# Designing a minibinder against the sulfurtransferase TusA

The binder covers a mostly helical face of TusA, where a proline and several aliphatic side chains form a hydrophobic patch bordered by polar and charged residues. The starting design, a 94-residue minibinder, meets it with helices 3 and 4. All structures and effects on binding described here come from prediction, not from laboratory experiments.

Target sequence: MSETVLDVKGLSCPLPVLKANKALRSLPAGARLTVLATDPASVKDFQAYARETGHALVSFSEGAGLYRFTLRKRKDTVASEAG

Starting binder: SSSSERRSERRFKRALKKFKRVIPKYVKDEEKKERLENAEGKSPLMIMVTIEDIVEDLIEQNGGKHAEIIMKAFMEVMDDFMEYMKEKKKKKKN

Co-folded model of the target and the binder:
Amino acid sequence: MSETVLDVKGLSCPLPVLKANKALRSLPAGARLTVLATDPASVKDFQAYARETGHALVSFSEGAGLYRFTLRKRKDTVASEAG
Amino acid sequence: SSSSERRSERRFKRALKKFKRVIPKYVKDEEKKERLENAEGKSPLMIMVTIEDIVEDLIEQNGGKHAEIIMKAFMEVMDDFMEYMKEKKKKKKN
């Protein structure tokens, strides 16, 4: 299981989520993506993004103007079981 | 103000409608057509996530053919989305 770090510091909504979504497209199911962001809107955005996509928001931390999100890509399940 | 937010929301919705009219001409499978039709039922953020996925898939599937037209439509939606989000932030003053 590999861990990828995505740096979206300085970017504003919707770019952190869009770049994270693009990064997740190329990762296998179950892989983790850590996102480094500075836009405060990212907290609500990544919560909504995880909820809507089924990716897990495994951890969230903040300090000194930095937000760190760790997402785990959902397994490739038929959409009828999502939700 | 609420009138400025409503104007930017209408522009975003109009750009999305244009995107939904232009893109089906280049869509080859029914799954993407269905995803595009369902995009309006999502939050604005998730609309943008959905269209980005469709655009990336279409450009790849078409071998880069029509990429300029597809990207232009996407960028128009992105521009209006960003304006709409900017206006929503101004409204949070209560």

Each round alters the reference, meaning the best design so far, and is compared with it. Substitutions are always in the binder.

## Helix 3 and the hydrophobic patch

What follows from A to V at position 39, E to Q at 52 and D to N at 53? A39 has no lasting target contact, E52 rests on target L18, and D53 hydrogen-bonds to target N21 and pairs with R25.

The trio is expected to help and becomes the reference. Q52 adds hydrogen bonds to target N21 and the L18 backbone, N53 keeps only the N21 bond, and V39 stays clear. Neutral amides may suit the patch's edge better than acids, though no substitution is tested alone.

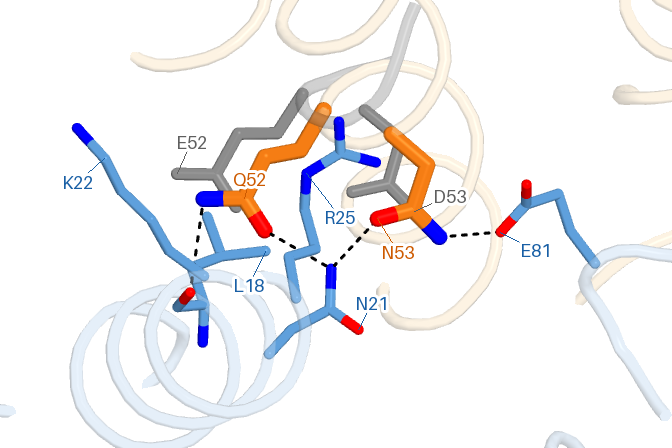
E to Q at 52 and D to N at 53 near target L18, N21, K22 and R25, with old side chains gray, new ones orange and target residues blue. Each close-up shows one of several predicted models, with close polar atoms joined by dashes; a bond that most other predictions lack is treated as absent in the text.

How does M to L at position 78 fare? This helix 4 methionine lies against target P14, L15 and L18.

Leucine is expected to help and is carried forward. It touches only P14 and L15, so the benefit may come from a less flexible side chain that fits snugly.

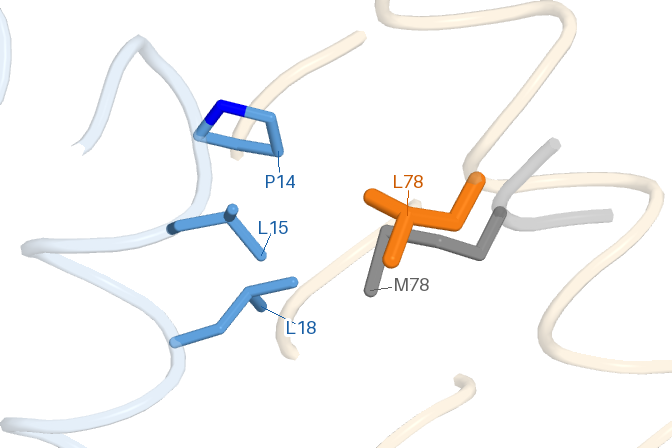
M to L at 78, with target P14, L15 and L18.

What about E to K at position 56, D to V at 57 and L to I at 78? E56 leans on target K22 and R25, forming a salt bridge with K22; D57 pairs with R25; L78 covers P14 and L15.

These are expected to hurt badly. Both salt bridges disappear, K56 lies against R25, and I78 shifts to L18. Charge repulsion and altered packing could both contribute.

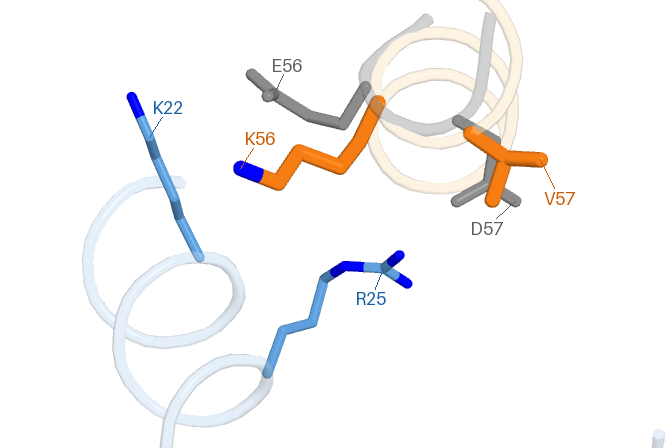
E to K at 56 and D to V at 57, with target K22 and R25.

Suppose the round brings L to F at position 45, Q to A at 52, E to Q at 56 and L to R at 78? L45 sits on target P14, V17 and D45, Q52 bonds to L18 and N21, E56 pairs with K22, and L78 covers P14 and L15.

The set is expected to hurt severely, and the model cannot place the binder reliably. A charge on the hydrophobic patch is one plausible cause among several.

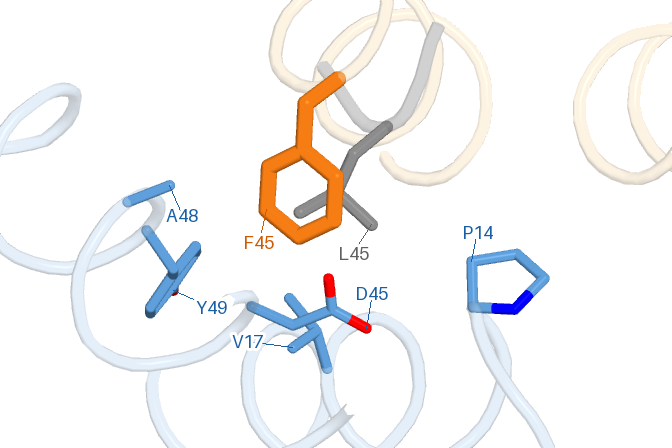
L to F at 45, with target P14, V17, D45, A48 and Y49.

## Helix 2 and the periphery

What does E to R at position 34 do? This helix 2 glutamate makes no steady contact with TusA.

No real change is expected, and the reference stands. Arginine also stays off the target, which probably explains the indifference.

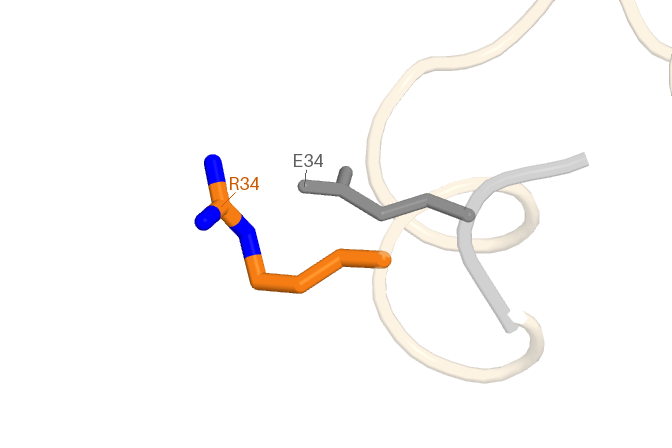
E to R at 34, with no target residue close enough to draw.

And M to F at position 85? The methionine only grazes target C13.

Predicted binding stays about level, so methionine remains. The ring reaches target C13 and A41, but the added contact brings no evident benefit.

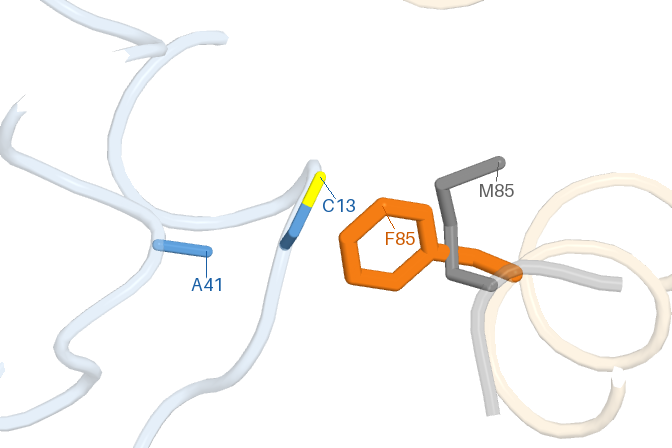
M to F at 85, with target C13 and A41.

## Around target P14 and R25

What comes of N to L at position 53, L to F at 78 and F to Y at 81? N53 bonds to target N21, L78 covers P14 and L15, and F81 rests on C13 and P14.

Together they are expected to hurt greatly. L53 loses the hydrogen bond, F78 extends to L18, and Y81 keeps the old contacts. Binder M82 leaves target L15 and binder E56 switches from K22 to R25, suggesting that added bulk shifts the fit.

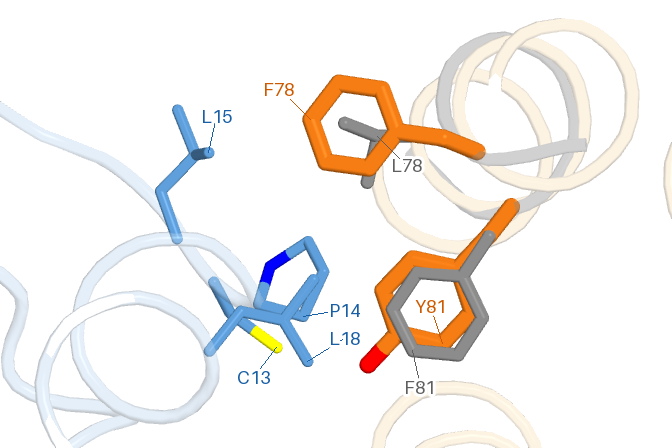
L to F at 78 and F to Y at 81, with target C13, P14, L15 and L18.

How about L to N at position 45, E to W at 56, L to H at 78 and F to L at 81? The old residues touch target P14, V17 and D45; K22 and R25; P14 and L15; and C13 and P14, respectively.

This round is expected to hurt heavily. N45 bonds to target D45 but abandons V17, W56 lies on K22 and R25 with a backbone hydrogen bond, H78 hardly reaches the patch, and L81 keeps only P14. New hydrogen bonds apparently cannot offset lost hydrophobic packing.

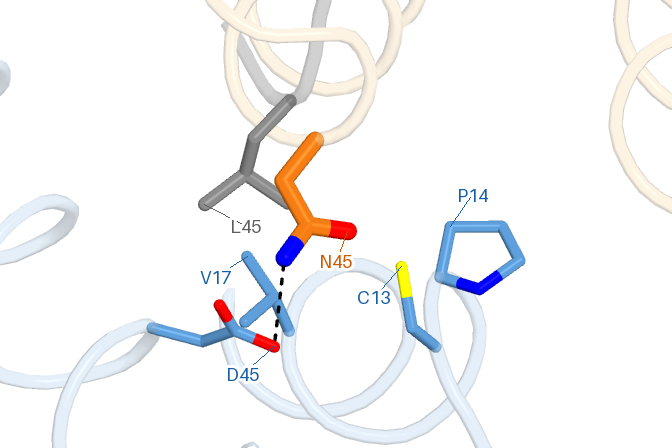
L to N at 45, with target C13, P14, V17 and D45.

What results from V to A at position 49, E to A at 56, D to W at 57 and F to M at 81? V49 touches target Y49, the acids pair with K22 and R25, and F81 meets C13 and P14.

The combination is expected to hurt. A49 leaves the tyrosine and makes a backbone hydrogen bond with target N21, both salt bridges go, and M81 retains only P14. Thinner packing or the lost R25 pairing may be responsible.

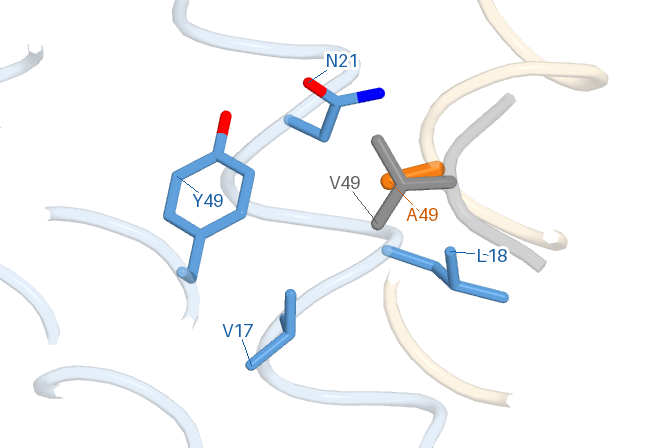
V to A at 49, with target V17, L18, N21 and Y49.

What of M to K at position 48, E to K at 56, F to L at 81 and M to Q at 85? M48 lies on target L18, E56 pairs with K22, F81 meets C13 and P14, and M85 brushes C13.

Expect these to hurt sharply; no dependable binding arrangement emerges. Lysines beside target L18 and the basic K22 and R25 are likely liabilities.

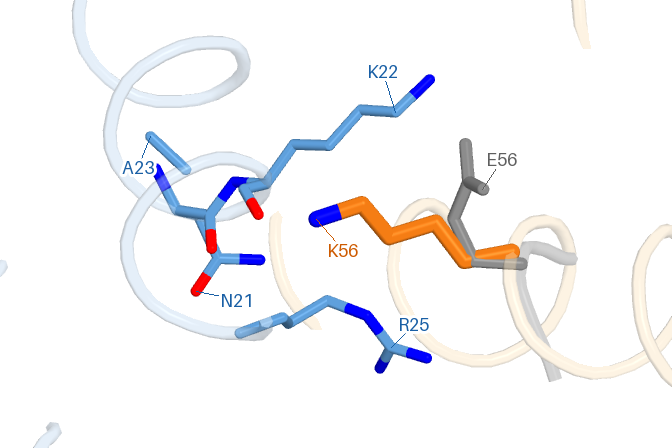
E to K at 56, laid onto the earlier design's pose, with target N21, K22, A23 and R25.

How do D to I at position 57, F to L at 81 and K to N at 89 fare? D57 pairs with target R25, F81 meets C13 and P14, and K89 pairs with target D39.

They are expected to hurt. I57 scarcely reaches R25, L81 holds only P14, and N89 leaves the target. Losing salt bridges on both flanks is a reasonable explanation.

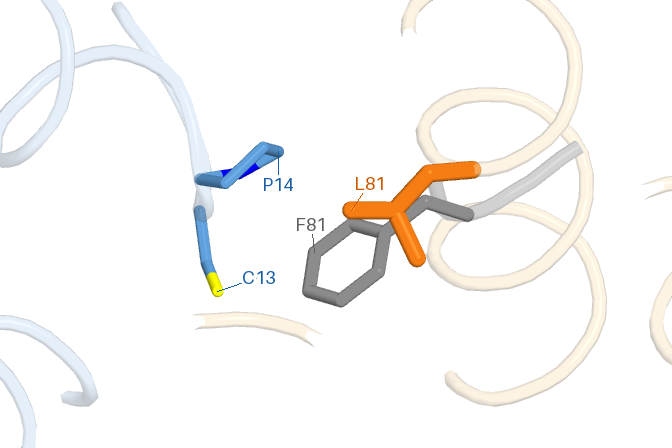
F to L at 81, with target C13 and P14.

What happens with M to P at position 48, where methionine rests on target L18?

Proline is expected to hurt. It touches P14 and L18, but binder L78 trades target L15 for L18 and binder F81 loses C13. Lacking a backbone NH, proline may distort helix 3.

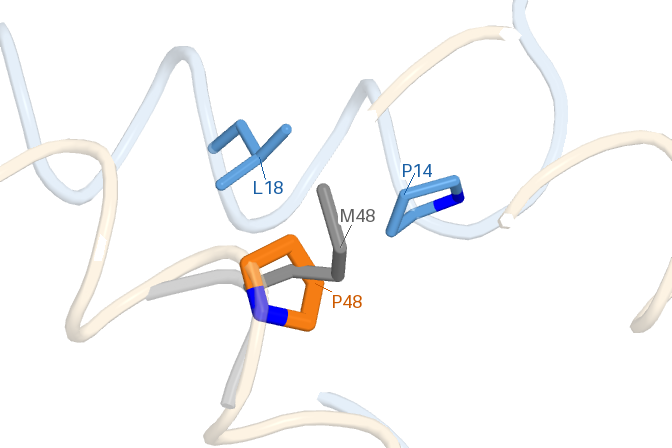
M to P at 48, with target P14 and L18.

What follows E to P at position 30, E to R at 34, G to K at 41 and F to H at 81? The first three, in helix 2, have no lasting target contact; F81 meets target C13 and P14.

The group is expected to help and becomes the reference. H81 touches only P14 and the others stay clear, so the contacts do not explain the gain. R34 did little alone, and the credit cannot be assigned.

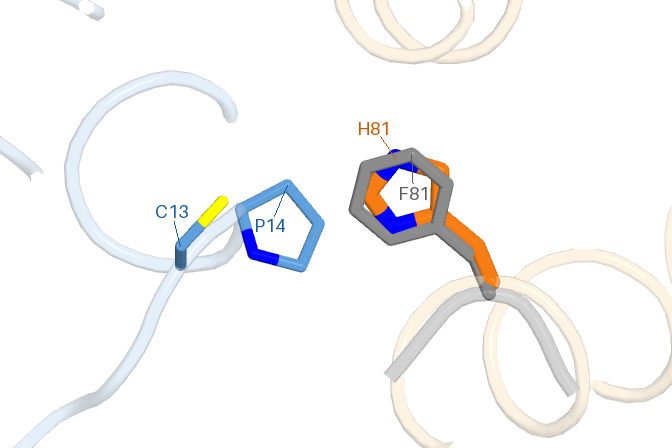
F to H at 81, with target C13 and P14.

## Helix 3 and the basic edge

What about L to I at position 45, V to D at 49, N to F at 53 and E to K at 56? These touch target P14, V17 and D45; Y49; N21; and K22 and R25, respectively.

The four are expected to hurt drastically, leaving the binder's placement uncertain. A buried aspartate, a lost hydrogen bond and charge repulsion are all possible causes.

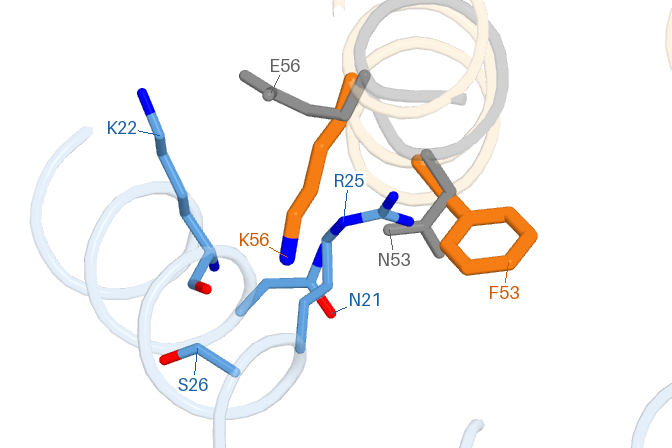
E to K at 56 and N to F at 53, laid onto the earlier design's pose, with target N21, K22, R25 and S26.

What does E to A at position 56 do alone? The glutamate touches target R25 and pairs with K22.

It is expected to make little difference and is not kept. Alanine still touches R25, and the K22 salt bridge appears dispensable, so its loss alone is unlikely to explain earlier setbacks.

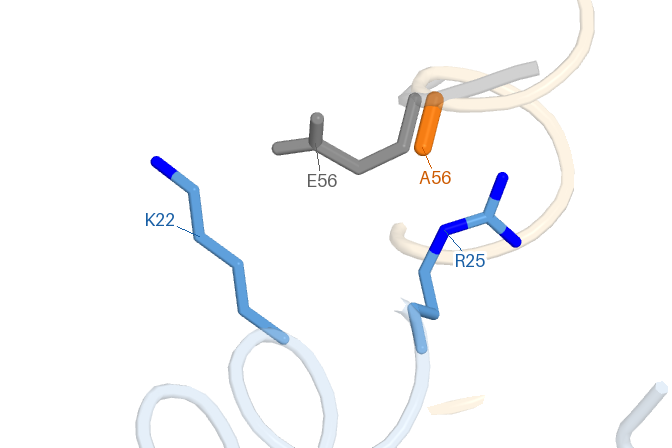
E to A at 56, with target K22 and R25.

## Helix 4 and its neighbors

How does L to S at position 78 fare? Leucine covers target P14 and L15.

Serine is expected to hurt. It makes no steady contact, probably being too short and polar for this patch.

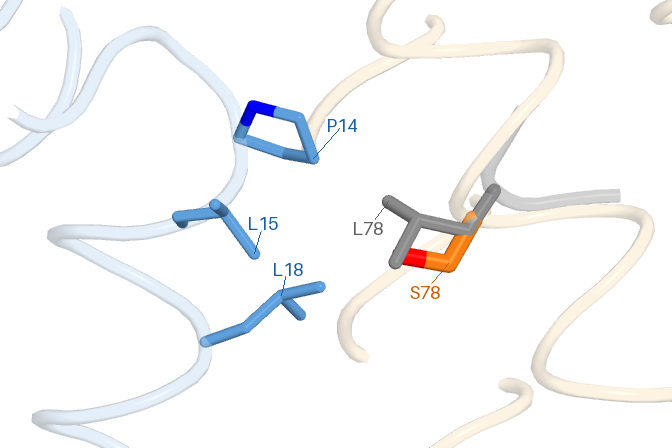
L to S at 78, with target P14, L15 and L18.

What comes of K to A at position 42, M to Q at 48, F to L at 74 and K to I at 89? Loop residue K42 is off the target, M48 rests on target L18, F74 grazes it, and K89 pairs with D39.

These are expected to hurt considerably. Q48 still meets L18, but L74 loses contact and I89 merely brushes C13. Binder L78 and H81 both leave the patch, suggesting that helix 4 shifts.

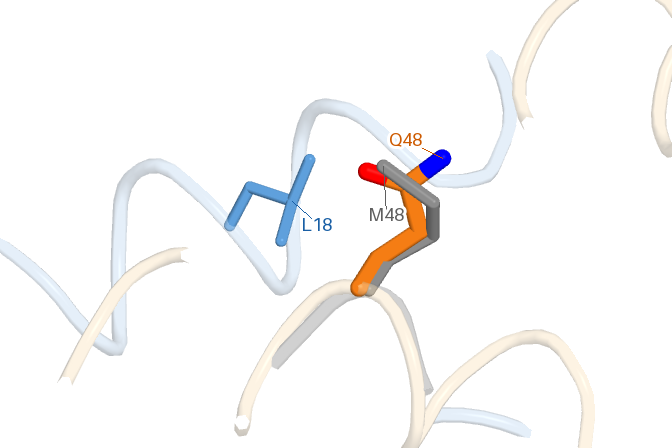
M to Q at 48, with target L18.

And K to R at position 89, where lysine pairs with target D39?

Much the same binding is expected, so lysine stays. Arginine preserves the salt bridge, and either positive group seems adequate.

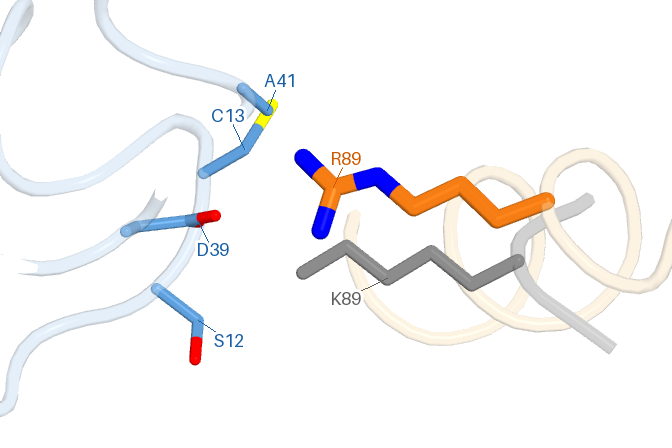
K to R at 89, with target S12, C13, D39 and A41.

## What TusA wants from a binder

The best design comes from round 13, which builds on rounds 1 and 2. Its interface is confidently modelled, and it is predicted to bind far better than the start.

Final binder: SSSSERRSERRFKRALKKFKRVIPKYVKDPEKKRRLENVEKKSPLMIMVTIQNIVEDLIEQNGGKHAEIIMKAFMEVLDDHMEYMKEKKKKKKN

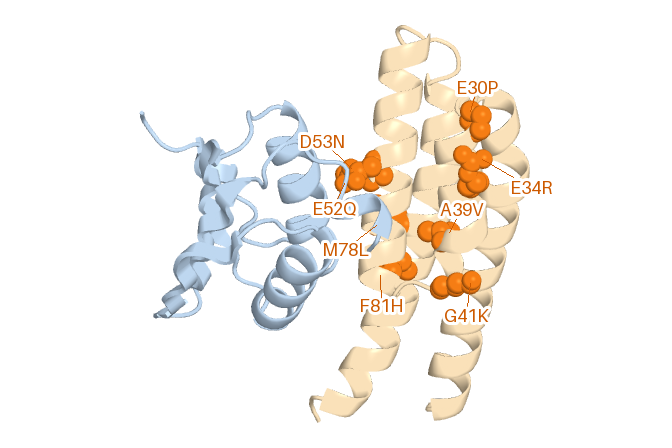
The final complex, with target pale blue, binder pale orange and side chains that differ from the start as orange spheres.

The predictions favor hydrophobic cover for target P14, L15, V17 and L18, supplied by binder L45, M48, L78 and M82, with M46 and V49 on target Y49. Position 78 has the clearest preference: leucine beats methionine and serine. Histidine serves at 81, and 85 accepts methionine or phenylalanine.

At the rim, they favor amides at 52 and 53 facing target N21, acids at 57 and 60 facing R25, and a positive residue at 89 facing D39, although the need for each is not tested alone. Position 56 tolerates alanine.

The predictions disfavor proline at 48 and serine at 78. On evidence from combined substitutions only, they also argue against lysine at 56, charges on the hydrophobic patch, and giving up the pairings with target R25 or D39.